Q: The target is the MGS-like domain of the carbamoyl phosphate synthase large chain from Deinococcus geothermalis: SNLPLSGTALLLGDGLDGVAATLESAGLRVIHEQEGDRLPDLLIDVTGSPLLRTALERGVPIVSTREGAEWTAKAIAAAQGKTLGVRSLQAWQQREAAA

The starting minibinder has 92 residues: SAVQRLLAEARAYMRKVRREIGSANVAELKAAMAKLRSLFKRMLDQILNPGNSMADKEALLRVFFQAATLRTHTERVRQEKEEELRRRGLIN

The predicted pose of the binder on its target:
């Protein structure tokens, strides 16, 4: 199966702001509402929505707990080490220059 | 290596869960979810270990997502079985 290291992550439910920020820093586009009938590359749904069954049937990676979502975001960020490390340094340098 | 042993353990356990999920009772499904959570944490710890190669981290992440998806599927099966038992009056 494909790893969701890029593309779109759909996050459904409360308490996921930190997860969203981490995923965006890792290069994923975070959305909070399904775009038409399109499935995301990664589904994080802590609400138990009907979309979970559809995502399971279509082979979309799913995480259904807040703890798992936090772990998933950390794992994605770490797995992009070389690429994420360069982008993180550049982002830090840009923030420091703007401050 | 510790990463290869963990991957083997995780893959073997997931094969067991996939094989048994249709006939498992609620208690067995709860046990499976707890074990998958333990494997998640162990795989995460290895992904976060800076001493592991990027190739190992990628392999761990692939299995990590497969385990996360399987845990979600297992929870849905547990919910369906509990709801069916409740409809039949076999639990409260």
């Amino acid at each position: 199966s494909n790893l969701p290291l890029s593309g779109t992550a759909l996050l459904l439910g409360d308490g996921l702001d930190g997860v969203a920020a981490t995923l965006e820093s890792a290069g994923l586009r975070v959305i909070h509402e399904q775009e038409g009938d399109r499935l995301p590359d990664l589904l994080i749904d802590v609400t138990g929505s009907p979309l979970l069954r559809t995502a399971l049937e279509r082979g979309v990676p799913i995480v259904s707990t807040r703890e798992g979502a936090e772990w998933t975001a950390k794992a994605i960020a770490a797995a992009q080490g070389k690429t994420l490390g360069v982008r993180s340094l550049q982002a830090w340098q840009q923030r420091e220059a703007a401050a | 290596s510790a990463v290869q042993r963990l991957l083997a353990e995780a893959r073997a356990y997931m094969r067991k869960v996939r094989r048994e999920i249709g006939s498992a009772n609620v208690a067995e499904l709860k046990a499976a979810m707890a074990k998958l959570r333990s494997l998640f944490k162990r795989m995460l710890d290895q992904i976060l270990n800076p001493g592991n190669s990027m190739a190992d981290k990628e392999a761990l992440l692939r299995v990590f997502f497969q385990a996360a998806t399987l845990r979600t599927h297992t929870e849905r099966v547990r919910q369906e079985k509990e709801e069916e038992l409740r409809r039949r009056g076999l639990i409260n």

Where do they meet?

A: The binder's helix 2 lies against the target helix bearing E67, W71 and A75. Binder helix 3 also touches that helix and extends across target loops at L3 and I62. Every structure and binding effect here is a computational judgment from a predicted interface, not a measurement.

Q: Each trial mutates the incumbent, the best binder so far. How would Q66S change the interaction?

A: It is predicted to weaken it greatly. Neither glutamine nor serine keeps a target contact at this helix 3 position, and binder T69 even gains one with target I62, so the contacts don't explain the loss.

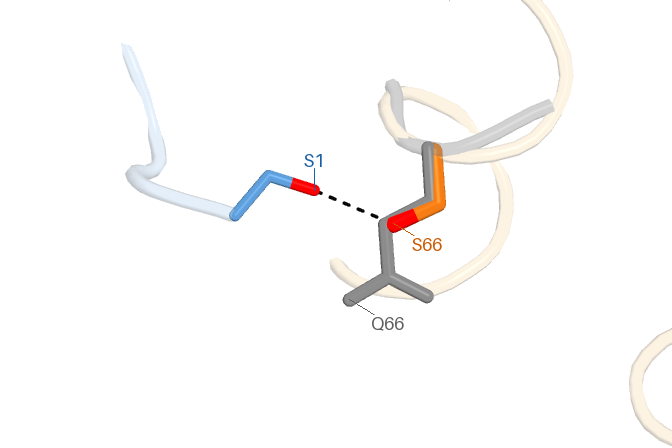
Q66S near target S1, with the old side chain gray, the new one orange and target residues blue. Each close-up shows one of several predicted models, with close polar atoms joined by dashes; the text follows the consensus of the predictions, so the two can differ.

Q: Would I47V be a gain or a loss for binding?

A: A large predicted loss. Isoleucine on helix 2 rests against target A75, while the valine variant cannot be placed reliably. One carbon shorter, valine may not reach that small side chain.

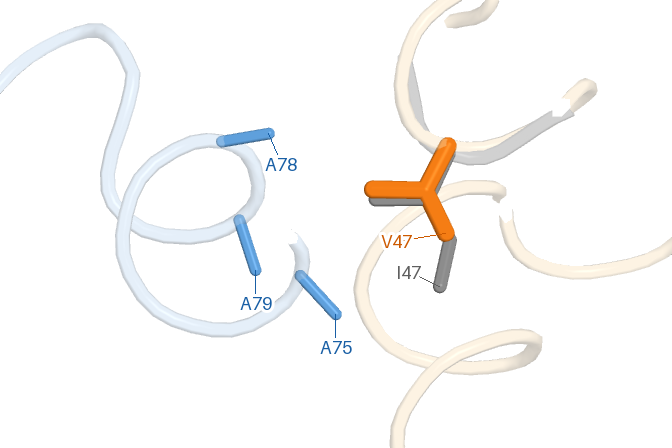
I47V overlaid on the incumbent's pose, with target A75, A78 and A79.

Q: Would R71H count as affinity-maturing?

A: No, predicted affinity erodes sharply. This helix 3 arginine only grazes target T65, and with histidine the binding arrangement is uncertain. So faint a contact hardly explains the drop.

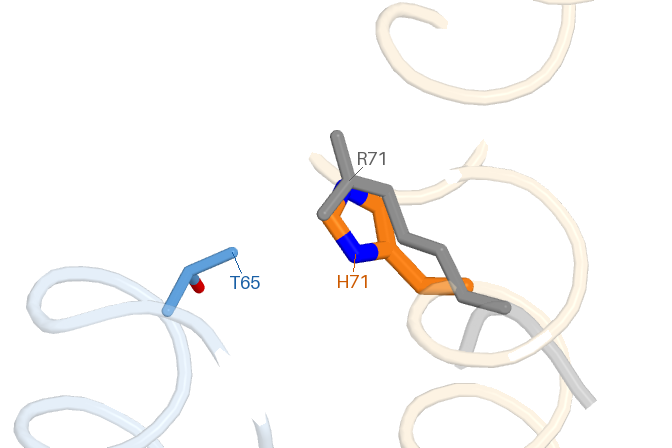
R71H beside target T65.

Q: What would F65W do to the interaction?

A: It would be expected to weaken it severely. Phenylalanine on helix 3 nestles among target L3, P4, L42, P61, T72 and I76. Tryptophan leaves no dependable placement, perhaps because its double ring overfills this largely nonpolar pocket.

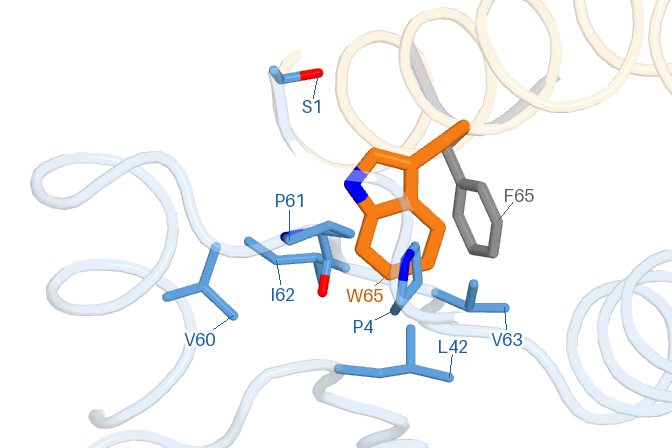
F65W overlaid on the incumbent's pose, with target P4, L42, P61 and their neighbors.

Q: Is L61A a gain or a loss?

A: A heavy computed loss. Leucine on helix 3 bridges target L3, L5 and A75. The alanine variant's pose is uncertain, but a methyl group is probably too short to span that hydrophobic patch.

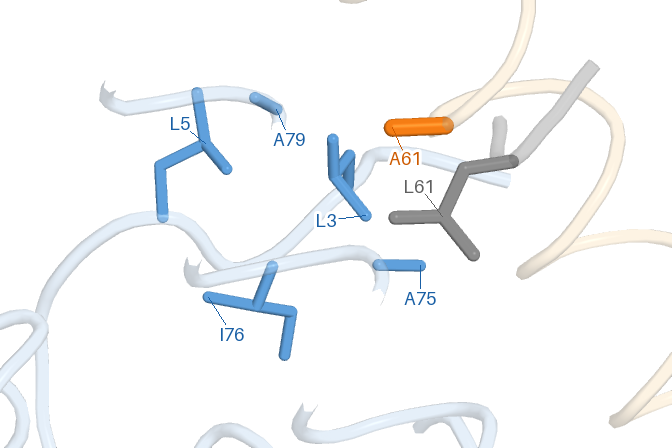
L61A with target L3, L5, A75, I76 and A79.

Q: Does R76A mature affinity?

A: No, modelled affinity falls. Arginine on helix 3 lies against target R53 despite their shared positive charge. Alanine holds no contact, and packing is also lost between binder F65 and target P61, and binder T72 and target S64. The long side chain seems worth more than any repulsion costs.

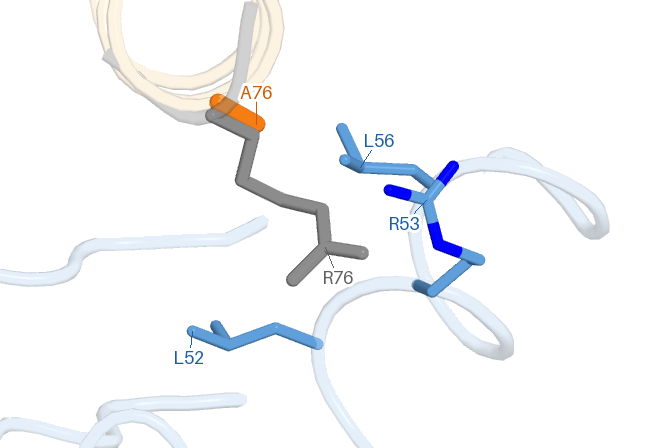
R76A with target L52, R53 and L56.

Q: How would R71T affect binding?

A: It is predicted to weaken it greatly. The light touch on target T65 disappears, while binder T69 gains packing against target I62. As with histidine, the contacts leave the penalty unexplained. Arginine may simply support the helix better than either replacement.

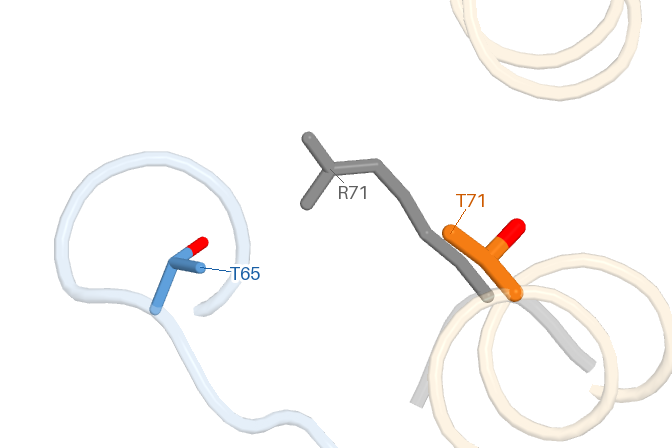
R71T beside target T65.

Q: Would binding gain or lose from R37E?

A: It is expected to lose heavily. Arginine on helix 2 forms a salt bridge with target E67 and leans on target W71. Glutamate keeps neither contact, and binder F64 loses target A75. The charge reversal probably turns attraction into repulsion.

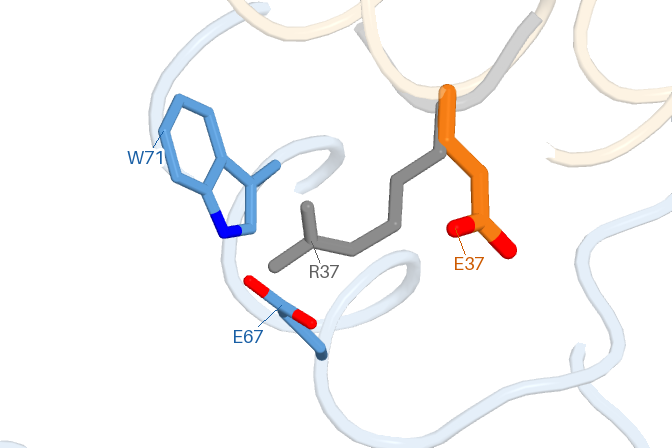
R37E with target E67 and W71.

Q: Is K41L an affinity-maturing mutation?

A: No, computed affinity drops steeply. Lysine on helix 2 lies along target W71, whereas the leucine variant has no trustworthy pose. A flexible, positively charged chain may suit the aromatic ring better than a branched one.

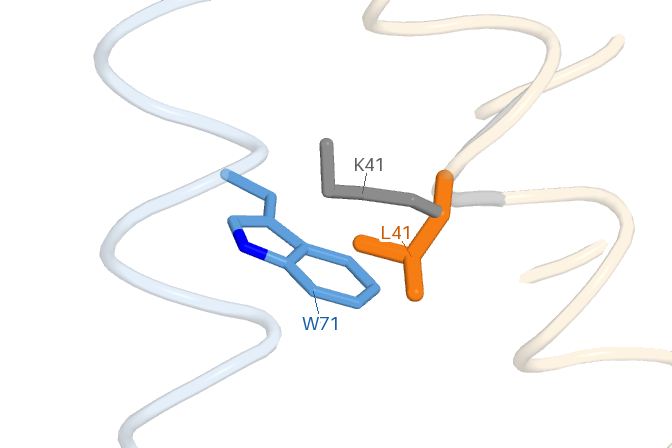
K41L overlaid on the incumbent's pose, with target W71.

Q: How does L44Q change the interaction?

A: The predicted interaction is far weaker. Leucine on helix 2 covers target W71 and A75, and with glutamine the placement becomes doubtful. Burying a polar amide against that nonpolar surface is probably costly.

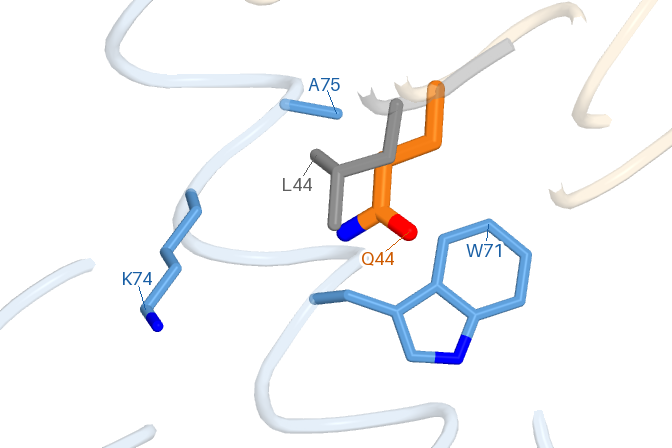
L44Q with target W71, K74 and A75.

Q: And L44F, gain or loss?

A: A large predicted loss. Phenylalanine touches target W71 and K74 but gives up A75. Binder K41 also loses target W71, and binder F64 loses target A75. The ring may displace its neighbors, suggesting that shape matters here as well as hydrophobicity.

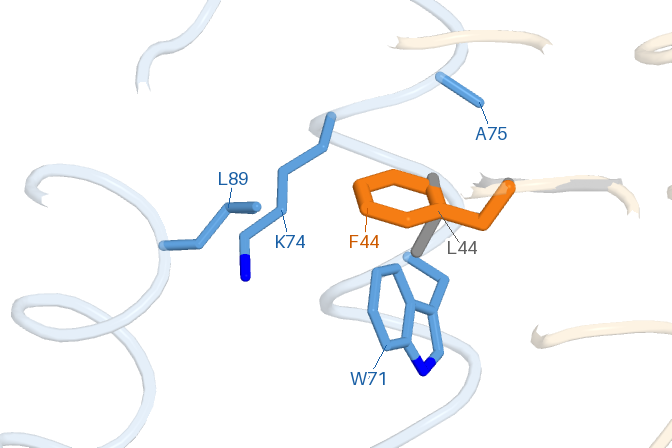
L44F with target W71, K74, A75 and L89.

Q: Would F40L be considered affinity-maturing?

A: Yes, predicted affinity rises greatly, and this variant replaces the starting design as incumbent. Both side chains meet target W71 from helix 2, but the surroundings change. Binder L44, M54 and T69 gain packing against target K74, T83 and I62, respectively, while binder T72 loses its hydrogen bond to target S64. The smaller leucine plausibly lets both helices settle more snugly.

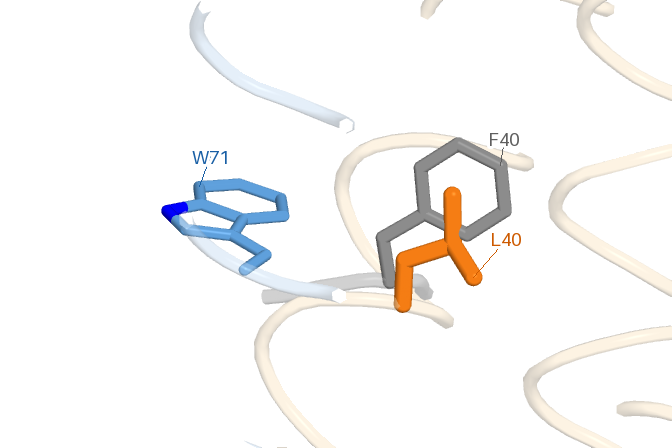
F40L beside target W71.

Q: With F40L carried forward, how would E58Q alter binding?

A: Modelled binding stays about the same, so the incumbent stands. Glutamate on helix 3 has no lasting contact, and glutamine merely brushes target L3 and A79. Binder M54 trades target T83 for A79 and Q80, and binder K57 reaches target A79, apparently without net benefit.

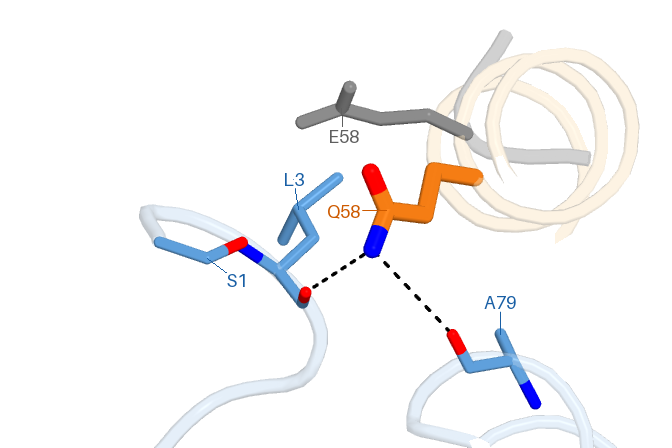
E58Q with target S1, L3 and A79.

Q: Would F65L be a gain or a loss?

A: A predicted gain, and it joins F40L in the incumbent. Phenylalanine contacts target L3, P4, P61, T72 and I76, whereas leucine only skims L3 and T72. However, binder I47 gains target A78 and A79, and binder M54 gains target A79. Less bulk here may allow a closer fit elsewhere, consistent with tryptophan's poor showing.

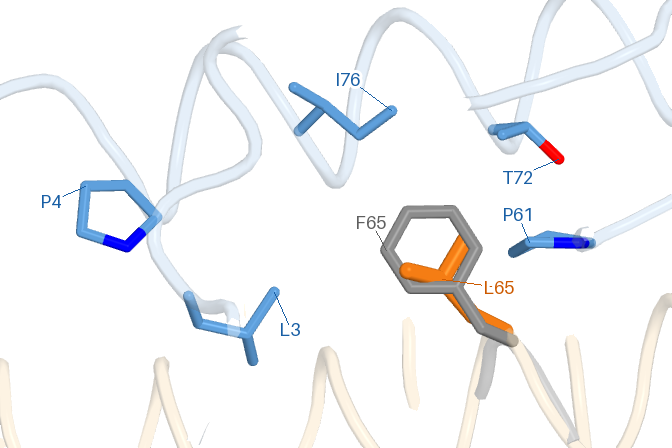
F65L with target L3, P4, P61, T72 and I76.

Q: Does T69S mature affinity?

A: No, computed affinity stays flat, and threonine is retained. Both residues hydrogen-bond from helix 3 to the backbone of target I62. Serine gives up the packing against that residue, so threonine's extra methyl appears dispensable.

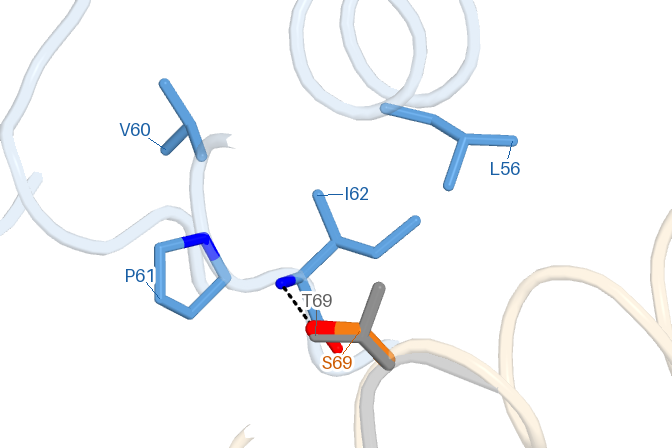
T69S with target L56, V60, P61 and I62.

Q: How would L61W change the interaction?

A: It is predicted to weaken it. In the incumbent, leucine touches target L3, A75, I76 and A79. Tryptophan exchanges target A75 and I76 for L5, while binder I47, M54 and K57 all lose target A79. Together with the alanine trial, this suggests a space suited to a medium-sized side chain.

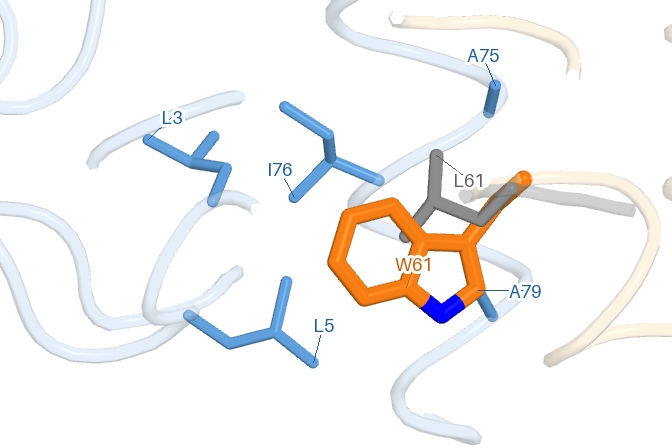
L61W with target L3, L5, A75, I76 and A79.

Q: Is K57G a gain or a loss?

A: Neither, by prediction, so lysine stays. It rests against target A79, which glycine scarcely reaches. Binder M54 shifts from target A79 to V86, and the backbone of binder N49 gains a hydrogen bond to target K82, possibly compensating.

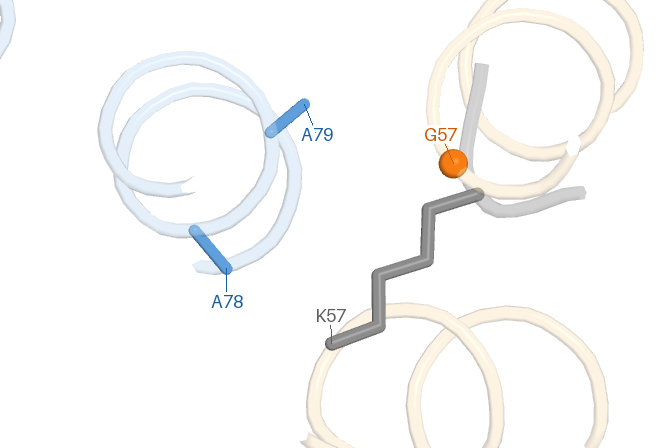
K57G with target A78 and A79.

Q: Would R62E count as affinity-maturing?

A: No, expected affinity is about level, and the incumbent stands. Arginine on helix 3 lies against target L3, while glutamate only grazes target S1 and L3. Unlike binder R37, this arginine has no salt bridge to lose, which may explain the tolerance.

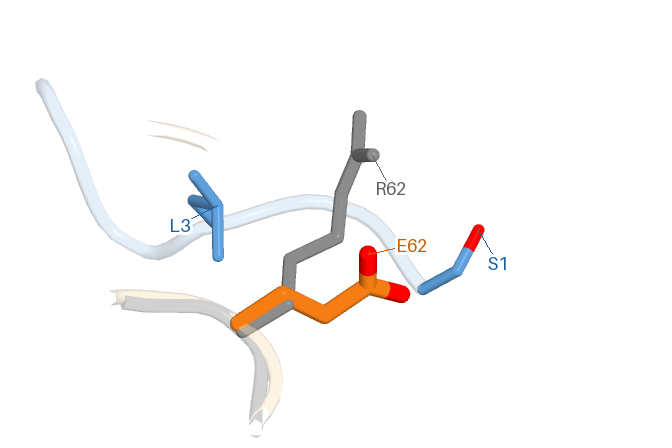
R62E with target S1 and L3.

Q: Which design ranks highest overall?

A: F40L/F65L, with predicted binding far better than the start: SAVQRLLAEARAYMRKVRREIGSANVAELKAAMAKLRSLLKRMLDQILNPGNSMADKEALLRVFLQAATLRTHTERVRQEKEEELRRRGLIN

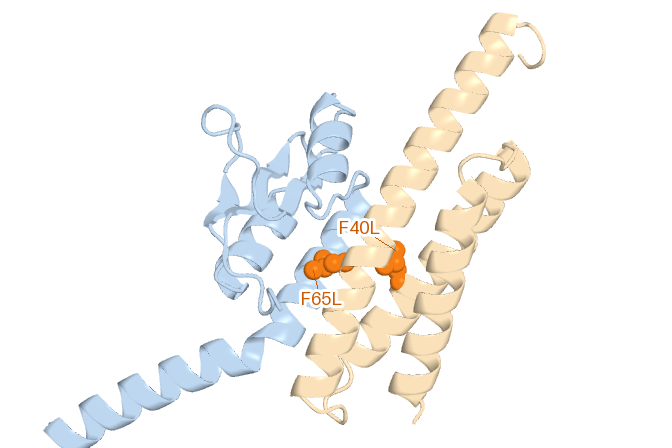
The whole final complex, with the target pale blue, the binder pale orange and the F40L/F65L side chains as orange spheres.

Q: What does this target want from a binder?

A: The predictions favor a closely fitted hydrophobic core. Binder L40, L44 and F64 gather around target W71, while binder I47 and L61 cover target A75 and A79. Leucine is preferred over phenylalanine at binder positions 40, 44 and 65, and over both alanine and tryptophan at 61.

Around that core, they favor binder R37 pairing with target E67, binder K41 alongside target W71, and a long side chain at binder 76, where arginine ends up against target L52. Binder T69 and T72 hydrogen-bond to the backbone of target I62, and serine serves about equally at 69. Binder positions 57, 58 and 62 tolerate the mutations tried.

In the binder, the predictions argue against tryptophan at 61 or 65, shortening I47, a polar amide at 44, leucine at 41 and a negative charge at 37. They also favor keeping Q66 and R71, although neither makes much contact with the target.